# Fitting a helical minibinder to a DksA/TraR zinc finger protein

The target was a zinc finger DksA/TraR C4-type domain-containing protein from Actinomycetota, possibly a single domain of it. All structures and binding effects described here were computed rather than measured, and may be mistaken.

Target sequence: MGHDDVRPVLESTRDTLVAELAELTAAPRDPMAAVSFGKRVGEGTAQAVERITQVDAARKLDAKLHDVERALAKLDEGTYGVCDSCSESIALERLETIPWAVLCVACASRR

Starting design, a 72-residue minibinder: IEELRRRFERQGNQIVLRIFAVLRRRAAERGRTLADYEERLLRAFDRYERRLGQDDDAAADFLLEEALRVVQ

The predicted pose of the binder on its target:
Amino acid sequence: MGHDDVRPVLESTRDTLVAELAELTAAPRDPMAAVSFGKRVGEGTAQAVERITQVDAARKLDAKLHDVERALAKLDEGTYGVCDSCSESIALERLETIPWAVLCVACASRR
Amino acid sequence: IEELRRRFERQGNQIVLRIFAVLRRRAAERGRTLADYEERLLRAFDRYERRLGQDDDAAADFLLEEALRVVQ
């Protein structure tokens, strides 16, 4: 039961992710929404690629934030370290390196 | 190994830094250091780096599992 020391790590990680998401999602007050489809394709294509990359990055950070918040809730419930999917114990080394892990490796790979 | 760690430290990759800490402790429990596993660990980290940018959590899972297999 060496999980009690993980809360400060999870809280710090949560705060970092919130800040990173705010930075990623604050970037466009979007002049691109006003851009007609008739603008130069090359310029629009480069901006479209950049926006797809930003959306993907934001989705990844948001999913991680959700896991961090779930892990914090599991600490309160007394279920931290138990896989949410199969109810087996999550490996200690996995929890040590990925404190927000809420699924074992097998279940995480199926998600 | 030390130069690789410094590179990840400069990048701020906290998961990899925690993996290094786990591996150092595991090697020490066996009376060894990471230098004793250097070639196999470098290959594991190289494969990890090729996985970055897709699903970084999955890449981290891969690295942890592979490196733990090396330092058994």

The binder met the target mainly through its second and fourth helices. Along helix 2, I15 lay against target W100, R18 and I19 against target T97, and V22 across target E93, E96 and T97. Further along, binder R25 and R26 formed salt bridges with target E96 and E93, respectively.

On helix 4, binder D61 paired with target R94, L64 touched target R94 and T97, E65 touched target V105, and L68 rested on target E93. Binder Q54, in the preceding loop, made a backbone hydrogen bond to target K60.

In each round, a script mutated the incumbent, the best binder so far, and the variant was compared with it.

## Round 1: L68M

L68M left predicted binding essentially unchanged, and the incumbent stayed. Methionine rested against target E93, as leucine had on helix 4. Nearby, binder L64 gained contact with target E93, while binder V22 lost touch with target T97. A flexible hydrophobic side chain of similar size appeared to be an even exchange.

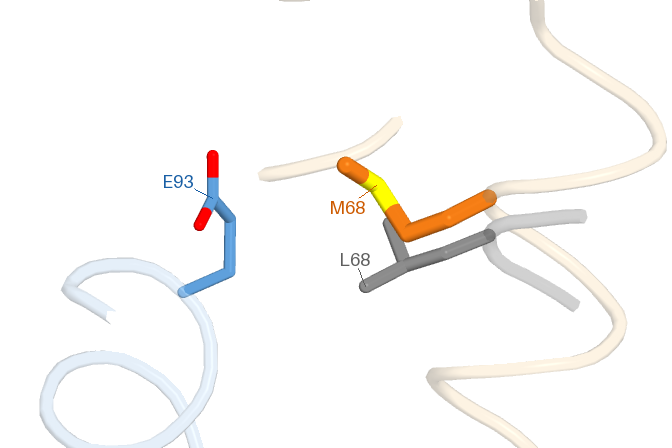
L68M beside target E93, with the old side chain in gray, the new one in orange and the target residue in blue. These views use one predicted model apiece and draw its polar contacts as dashes; the description keeps to bonds found in a majority of the models.

## Round 2: D46R

With D46R, the prediction hardly moved, and the mutation was not kept. Neither aspartate nor arginine at this helix 3 position made lasting contact with the target, which probably explained why even a reversal of charge was tolerated.

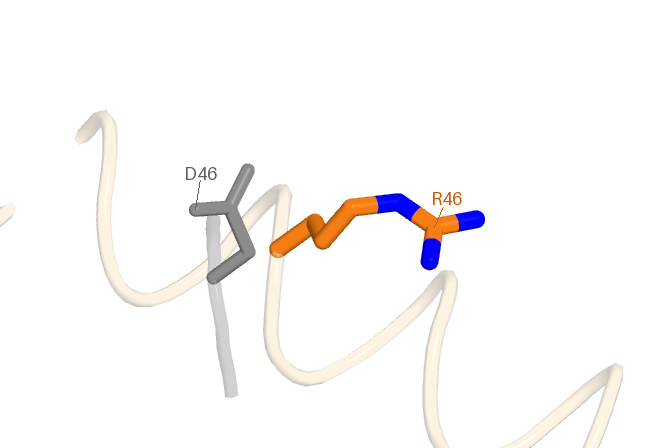
D46R, with no target residue near enough to be drawn.

## Round 3: I15L+R26M+D61V

The combination I15L+R26M+D61V came out far behind in the prediction and was dropped. In the incumbent, I15 touched target W100, while R26 and D61 formed salt bridges with target E93 and R94. The variant could not be placed reliably on the target. Removing a charge pair from each binding helix was a plausible cause, though its effect could not be separated from the change of shape at position 15.

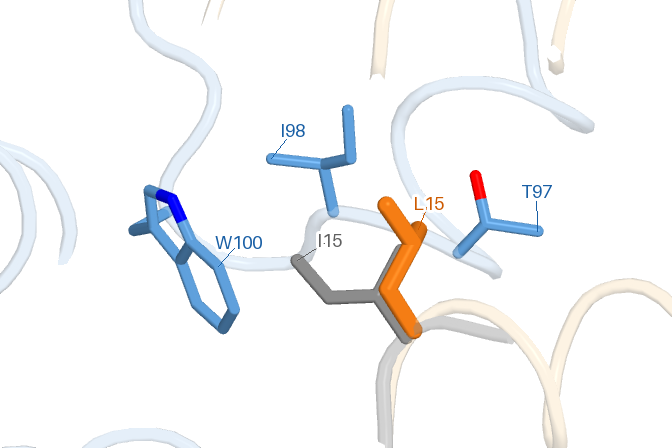
I15L near target T97, I98 and W100, with the variant laid onto the incumbent's pose.

## Round 4: V22Y+Q54W+E65V

Predicted binding was much weaker with V22Y+Q54W+E65V, so the incumbent remained. Binder V22 had fitted against target E93, E96 and T97, Q54 had made the backbone hydrogen bond to target K60, and E65 had touched target V105. No dependable binding arrangement emerged for the variant. Tyrosine may have been too large for the valine's place, but any of the three mutations could have contributed.

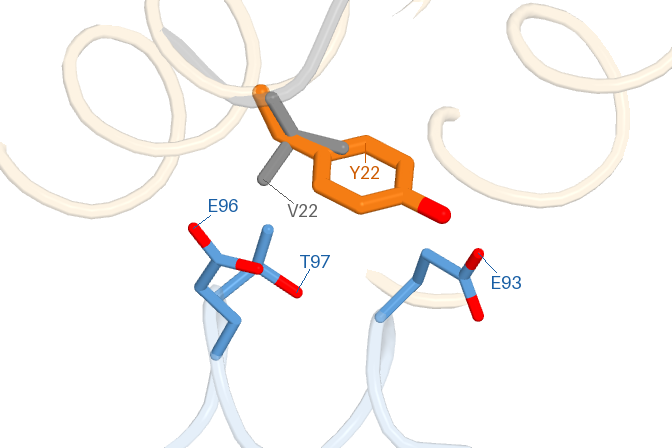
V22Y superimposed on the incumbent's pose, alongside target E93, E96 and T97.

## Round 5: G53E

G53E was predicted to weaken binding and was set aside. The glycine sat in the binder loop before helix 4 and had no persistent target contact, yet glutamate there left the binder's placement uncertain. The contacts did not explain this. One possibility was that another negative charge was unfavorable so close to the aspartates at the start of helix 4.

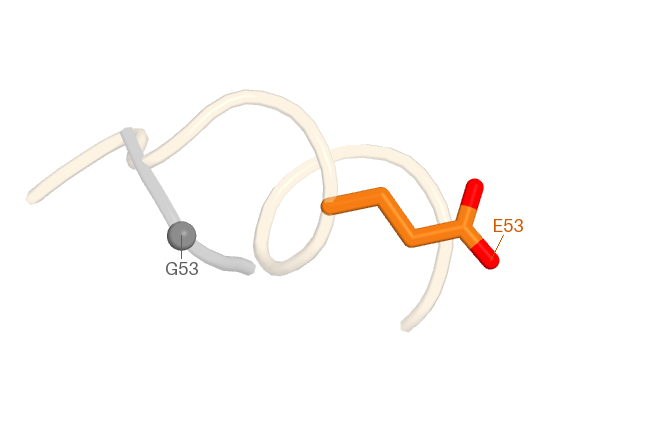
G53E overlaid on the incumbent's pose, with no target residue within drawing range.

## Round 6: R18P+V22Y+R25Y

R18P+V22Y+R25Y sharply reduced predicted binding and was discarded. All three positions lay on helix 2, where R18 had touched target T97, V22 had spanned target E93, E96 and T97, and R25 had paired with target E96. The variant had no well-defined docking position. Proline can disrupt a helix, and the tyrosines added bulk at one site and removed a charge at the other, so several causes were possible.

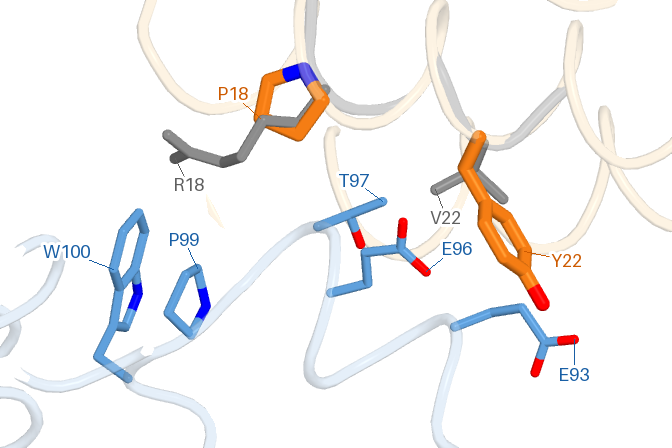
R18P and V22Y placed on the incumbent's pose, near target E93, E96, T97, P99 and W100.

## Round 7: L68Y

L68Y came out behind in the prediction and was not retained. Leucine had rested on target E93, whereas the tyrosine variant gave no trustworthy picture of the interface. Since methionine had been tolerated here, the position seemed to accept a flexible nonpolar chain more readily than a broad, rigid ring bearing a hydroxyl group.

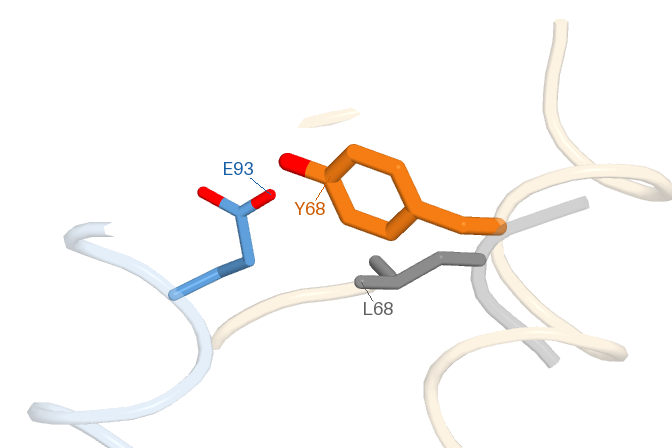
L68Y next to target E93.

## Round 8: R18V

On its own, R18V made predicted binding much weaker, and the incumbent held. The arginine had lain against target T97, and with valine the complex could not be modelled with confidence. A short, β-branched side chain lacks arginine's reach, charge and hydrogen-bond donors, and is less favorable in a helix. Any of these differences might have mattered, but the single mutation marked position 18 as sensitive.

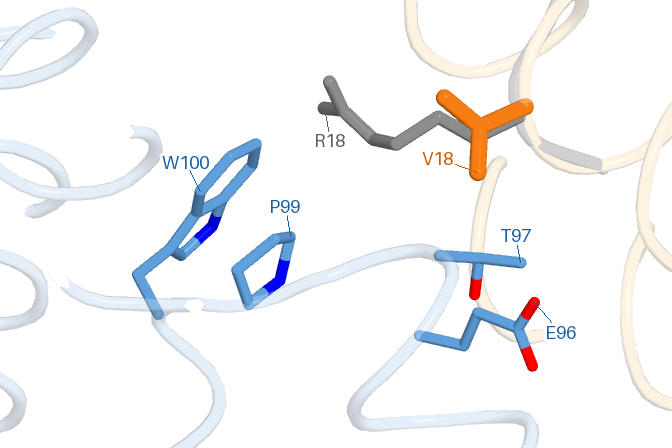
R18V laid onto the incumbent's pose, with target E96, T97, P99 and W100.

## Round 9: R24D

Predicted binding was about the same after R24D, which was not carried forward. Although position 24 belonged to helix 2, neither side chain engaged the target consistently. Its neighbors, binder R25 and R26, both formed salt bridges, but successive residues in a helix point in different directions and need not share a role.

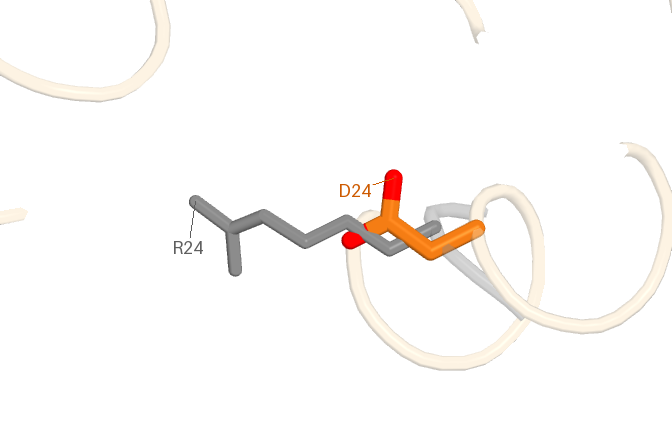
R24D, with no target residue close enough to appear.

## Round 10: I19R+R26L+L68T

I19R+R26L+L68T fell far behind in the prediction and was dropped. Binder I19 had contacted target T97, while R26 and L68 had met target E93 through a salt bridge and packing, respectively. Where the variant would sit was unclear. It put a charge at a nonpolar position and altered two partners of target E93 at once, all plausible liabilities that this round could not tell apart.

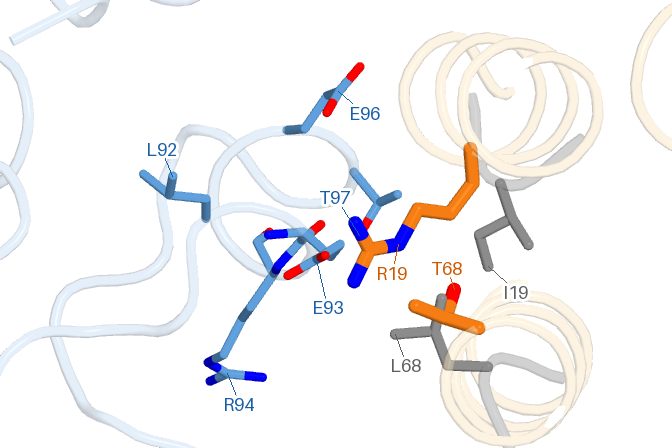
I19R and L68T overlaid on the incumbent's pose, near target L92, E93, R94, E96 and T97.

## Round 11: F8Y+L52G+D56E

Predicted binding was stronger with F8Y+L52G+D56E, and this variant became the incumbent. Binder position 8 in helix 1 and position 52 in the loop had no regular target contact before or after. On helix 4, however, E56 formed a salt bridge with target K64 that D56 had not made, probably because glutamate reaches one methylene group farther.

Other contacts shifted too. Binder D57 now lay against target I98 and hydrogen-bonded to target W100, binder L64 exchanged target R94 for E93, and binder V22 lost contact with target T97. The new bridge was an attractive explanation, but this round alone could not divide the credit among the mutations.

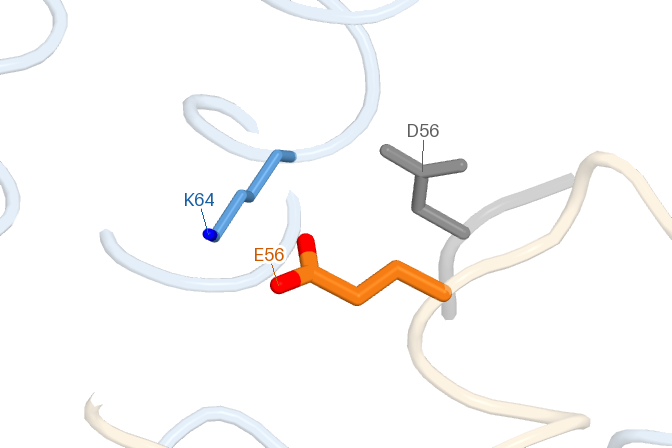
D56E and target K64.

## Round 12: I15H+V22D+R26Y

I15H+V22D+R26Y was predicted to weaken binding greatly and was rejected. In the incumbent, I15 touched target W100, V22 touched target E93 and E96, and R26 paired with target E93. The variant found no convincing position. Placing an aspartate beside two target glutamates while removing a nearby arginine could have turned attraction into repulsion, and the more polar histidine may have added to the cost.

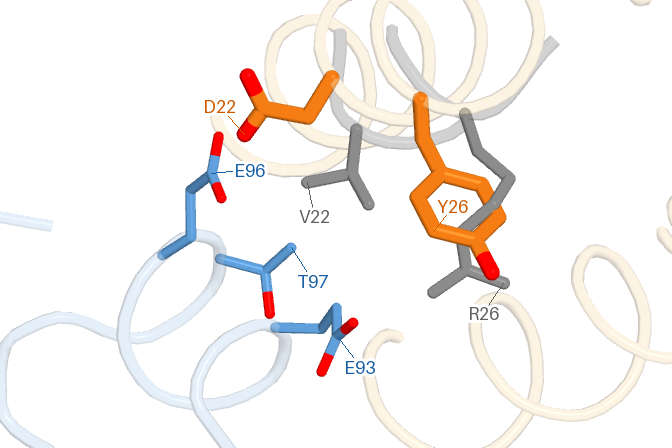
V22D and R26Y superimposed on the incumbent's pose, beside target E93, E96 and T97.

## Round 13: E65A

E65A improved predicted binding and was carried forward. Binder E65 had touched target V105 in the starting design, but had no stable contact in the incumbent, and alanine made none either. The contacts therefore offered no explanation. Alanine's strong helical preference, or the removal of a charge from an acidic helix, might have helped indirectly.

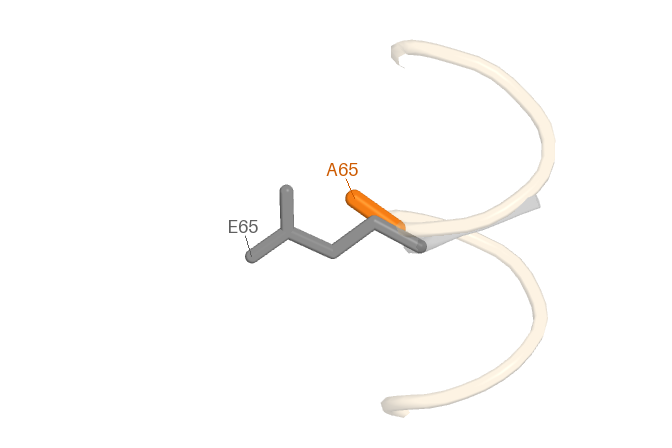
E65A, with no target residue lying close enough to be shown.

## Round 14: R18M+E56L+D61N

With R18M+E56L+D61N, predicted binding was greatly reduced, and the incumbent stayed. By this stage binder R18 touched target T97 and P99, E56 paired with target K64, and D61 paired with target R94 while touching target V105. The variant's contacts could not be assigned reliably. Each mutation removed a charge, so the loss of two salt bridges was a reasonable suspect, as was the change at the sensitive position 18.

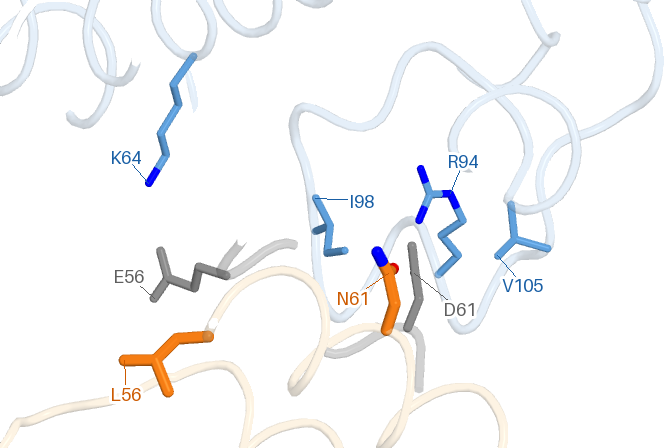
D61N and E56L laid onto the incumbent's pose, with target K64, R94, I98 and V105.

## Round 15: D57F

D57F came out far behind in the prediction and was not kept. The binder's aspartate had sat near target D67, a like charge, but had also nestled against target I98 and W100 and hydrogen-bonded to the latter. With phenylalanine, the binding geometry became uncertain. Losing the hydrogen bond and adding a large ring apparently outweighed any relief from repulsion.

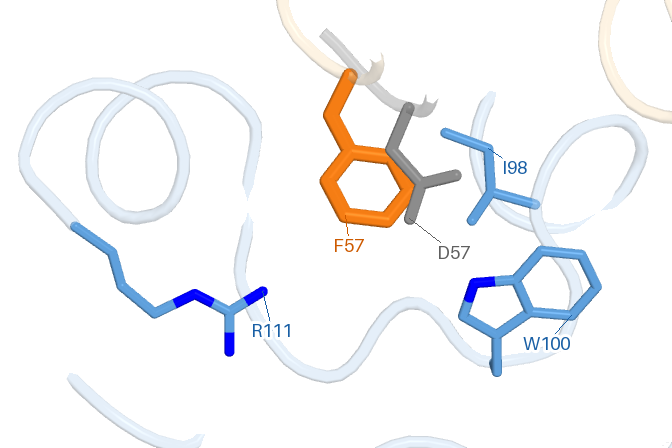
D57F among target I98, W100 and R111.

## Round 16: L63F

Predicted binding was far weaker after L63F, leaving the incumbent in place. Neither leucine nor phenylalanine at this helix 4 position made sustained contact with the target, so direct contacts did not account for the loss. The larger ring may have disturbed the binder's own packing and, with it, the alignment of its binding helices.

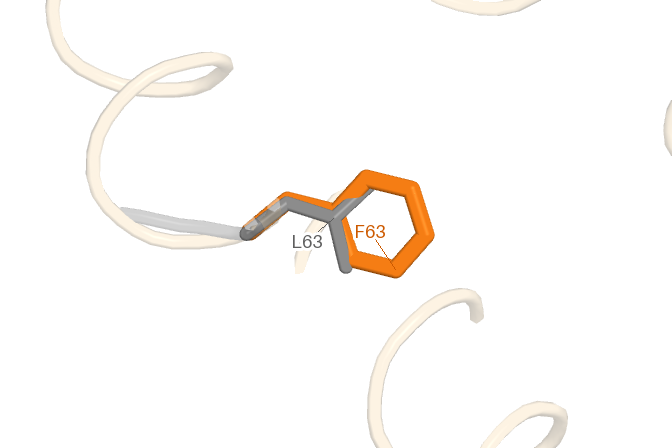
L63F, with no target residue in drawing range.

## Round 17: G53I

G53I came out ahead in the prediction and gave the new incumbent. Like glycine, isoleucine at this loop position formed no lasting target contact, which left the cause open. It might have restricted the loop to a useful shape or packed within the binder. Because glutamate here had weakened predicted binding in an earlier incumbent, merely replacing glycine seemed insufficient: the side chain's character, or the intervening mutations such as the adjacent L52G, probably mattered.

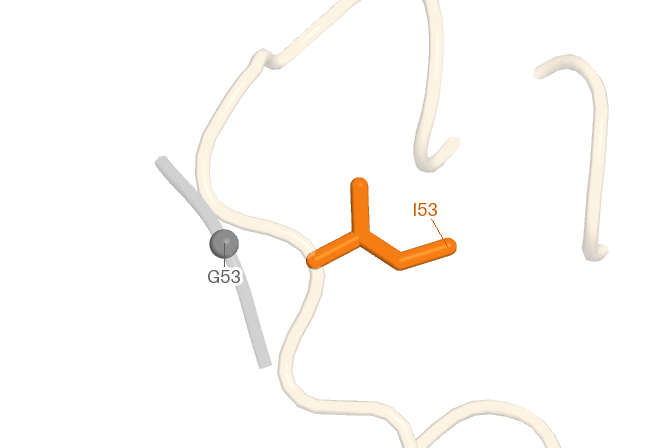
G53I, with no target residue near enough to be included.

## Round 18: E56D

The reversion E56D reduced predicted binding, so glutamate was retained. Binder E56 had formed a salt bridge with target K64, whereas aspartate only grazed that lysine. With the charge held constant, the result pointed to side-chain length. It also supported a contribution from D56E in round 11, without settling whether F8Y or L52G had helped.

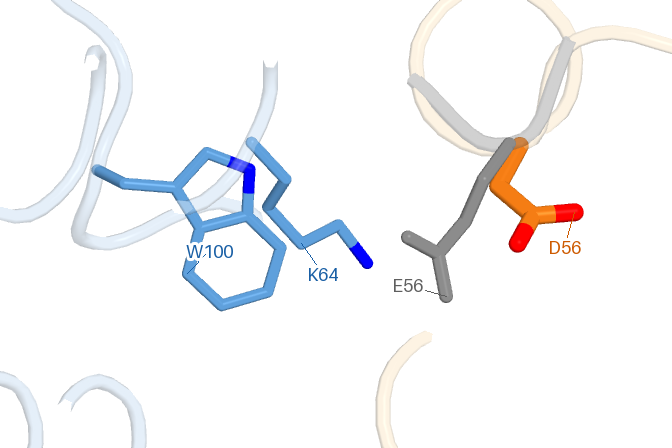
E56D near target K64 and W100.

## The final design

The best design was the incumbent from round 17, carrying F8Y+L52G+G53I+D56E+E65A. Its predicted binding was far stronger than that of the starting design, and its interface was modelled with confidence.

Final sequence: IEELRRRYERQGNQIVLRIFAVLRRRAAERGRTLADYEERLLRAFDRYERRGIQDEDAAADFLLAEALRVVQ

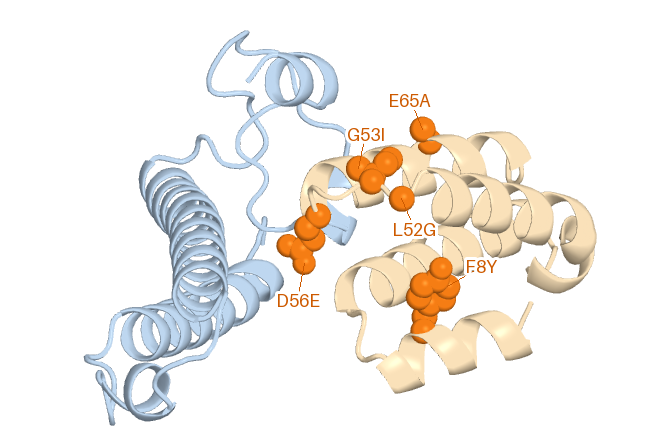
The whole final complex, with the target in pale blue, the binder in pale orange and the side chains that differ from the start as orange spheres.

## What this target wants from a binder

The predictions favored complementary charges around a patch of modestly sized nonpolar side chains. Binder R25 and R26 paired with target E96 and E93, while binder D61 and E56 paired with target R94 and K64. Position 56 did better with the reach of glutamate. The other three charged positions were changed only in combinations, so their individual worth remained uncertain.

The nonpolar patch placed binder I15 on target W100, I19 on target T97, V22 on target E93 and E96, A60 on target I98, and L64 and L68 on target E93, with methionine also tolerated at 68. Single mutations supported keeping two polar residues. In the final model, binder R18 hydrogen-bonded to the backbone of target T97 and touched target P99, and binder D57 hydrogen-bonded to target W100 and touched target I98. Outside the steady contacts, the predictions preferred isoleucine at binder position 53 and alanine at 65.

They argued against valine at binder position 18, glutamate at 53, and the aromatic residues tried at 57, 63 and 68. They also disfavored every combination that removed a salt bridge or put a bulky or acidic residue at binder position 22.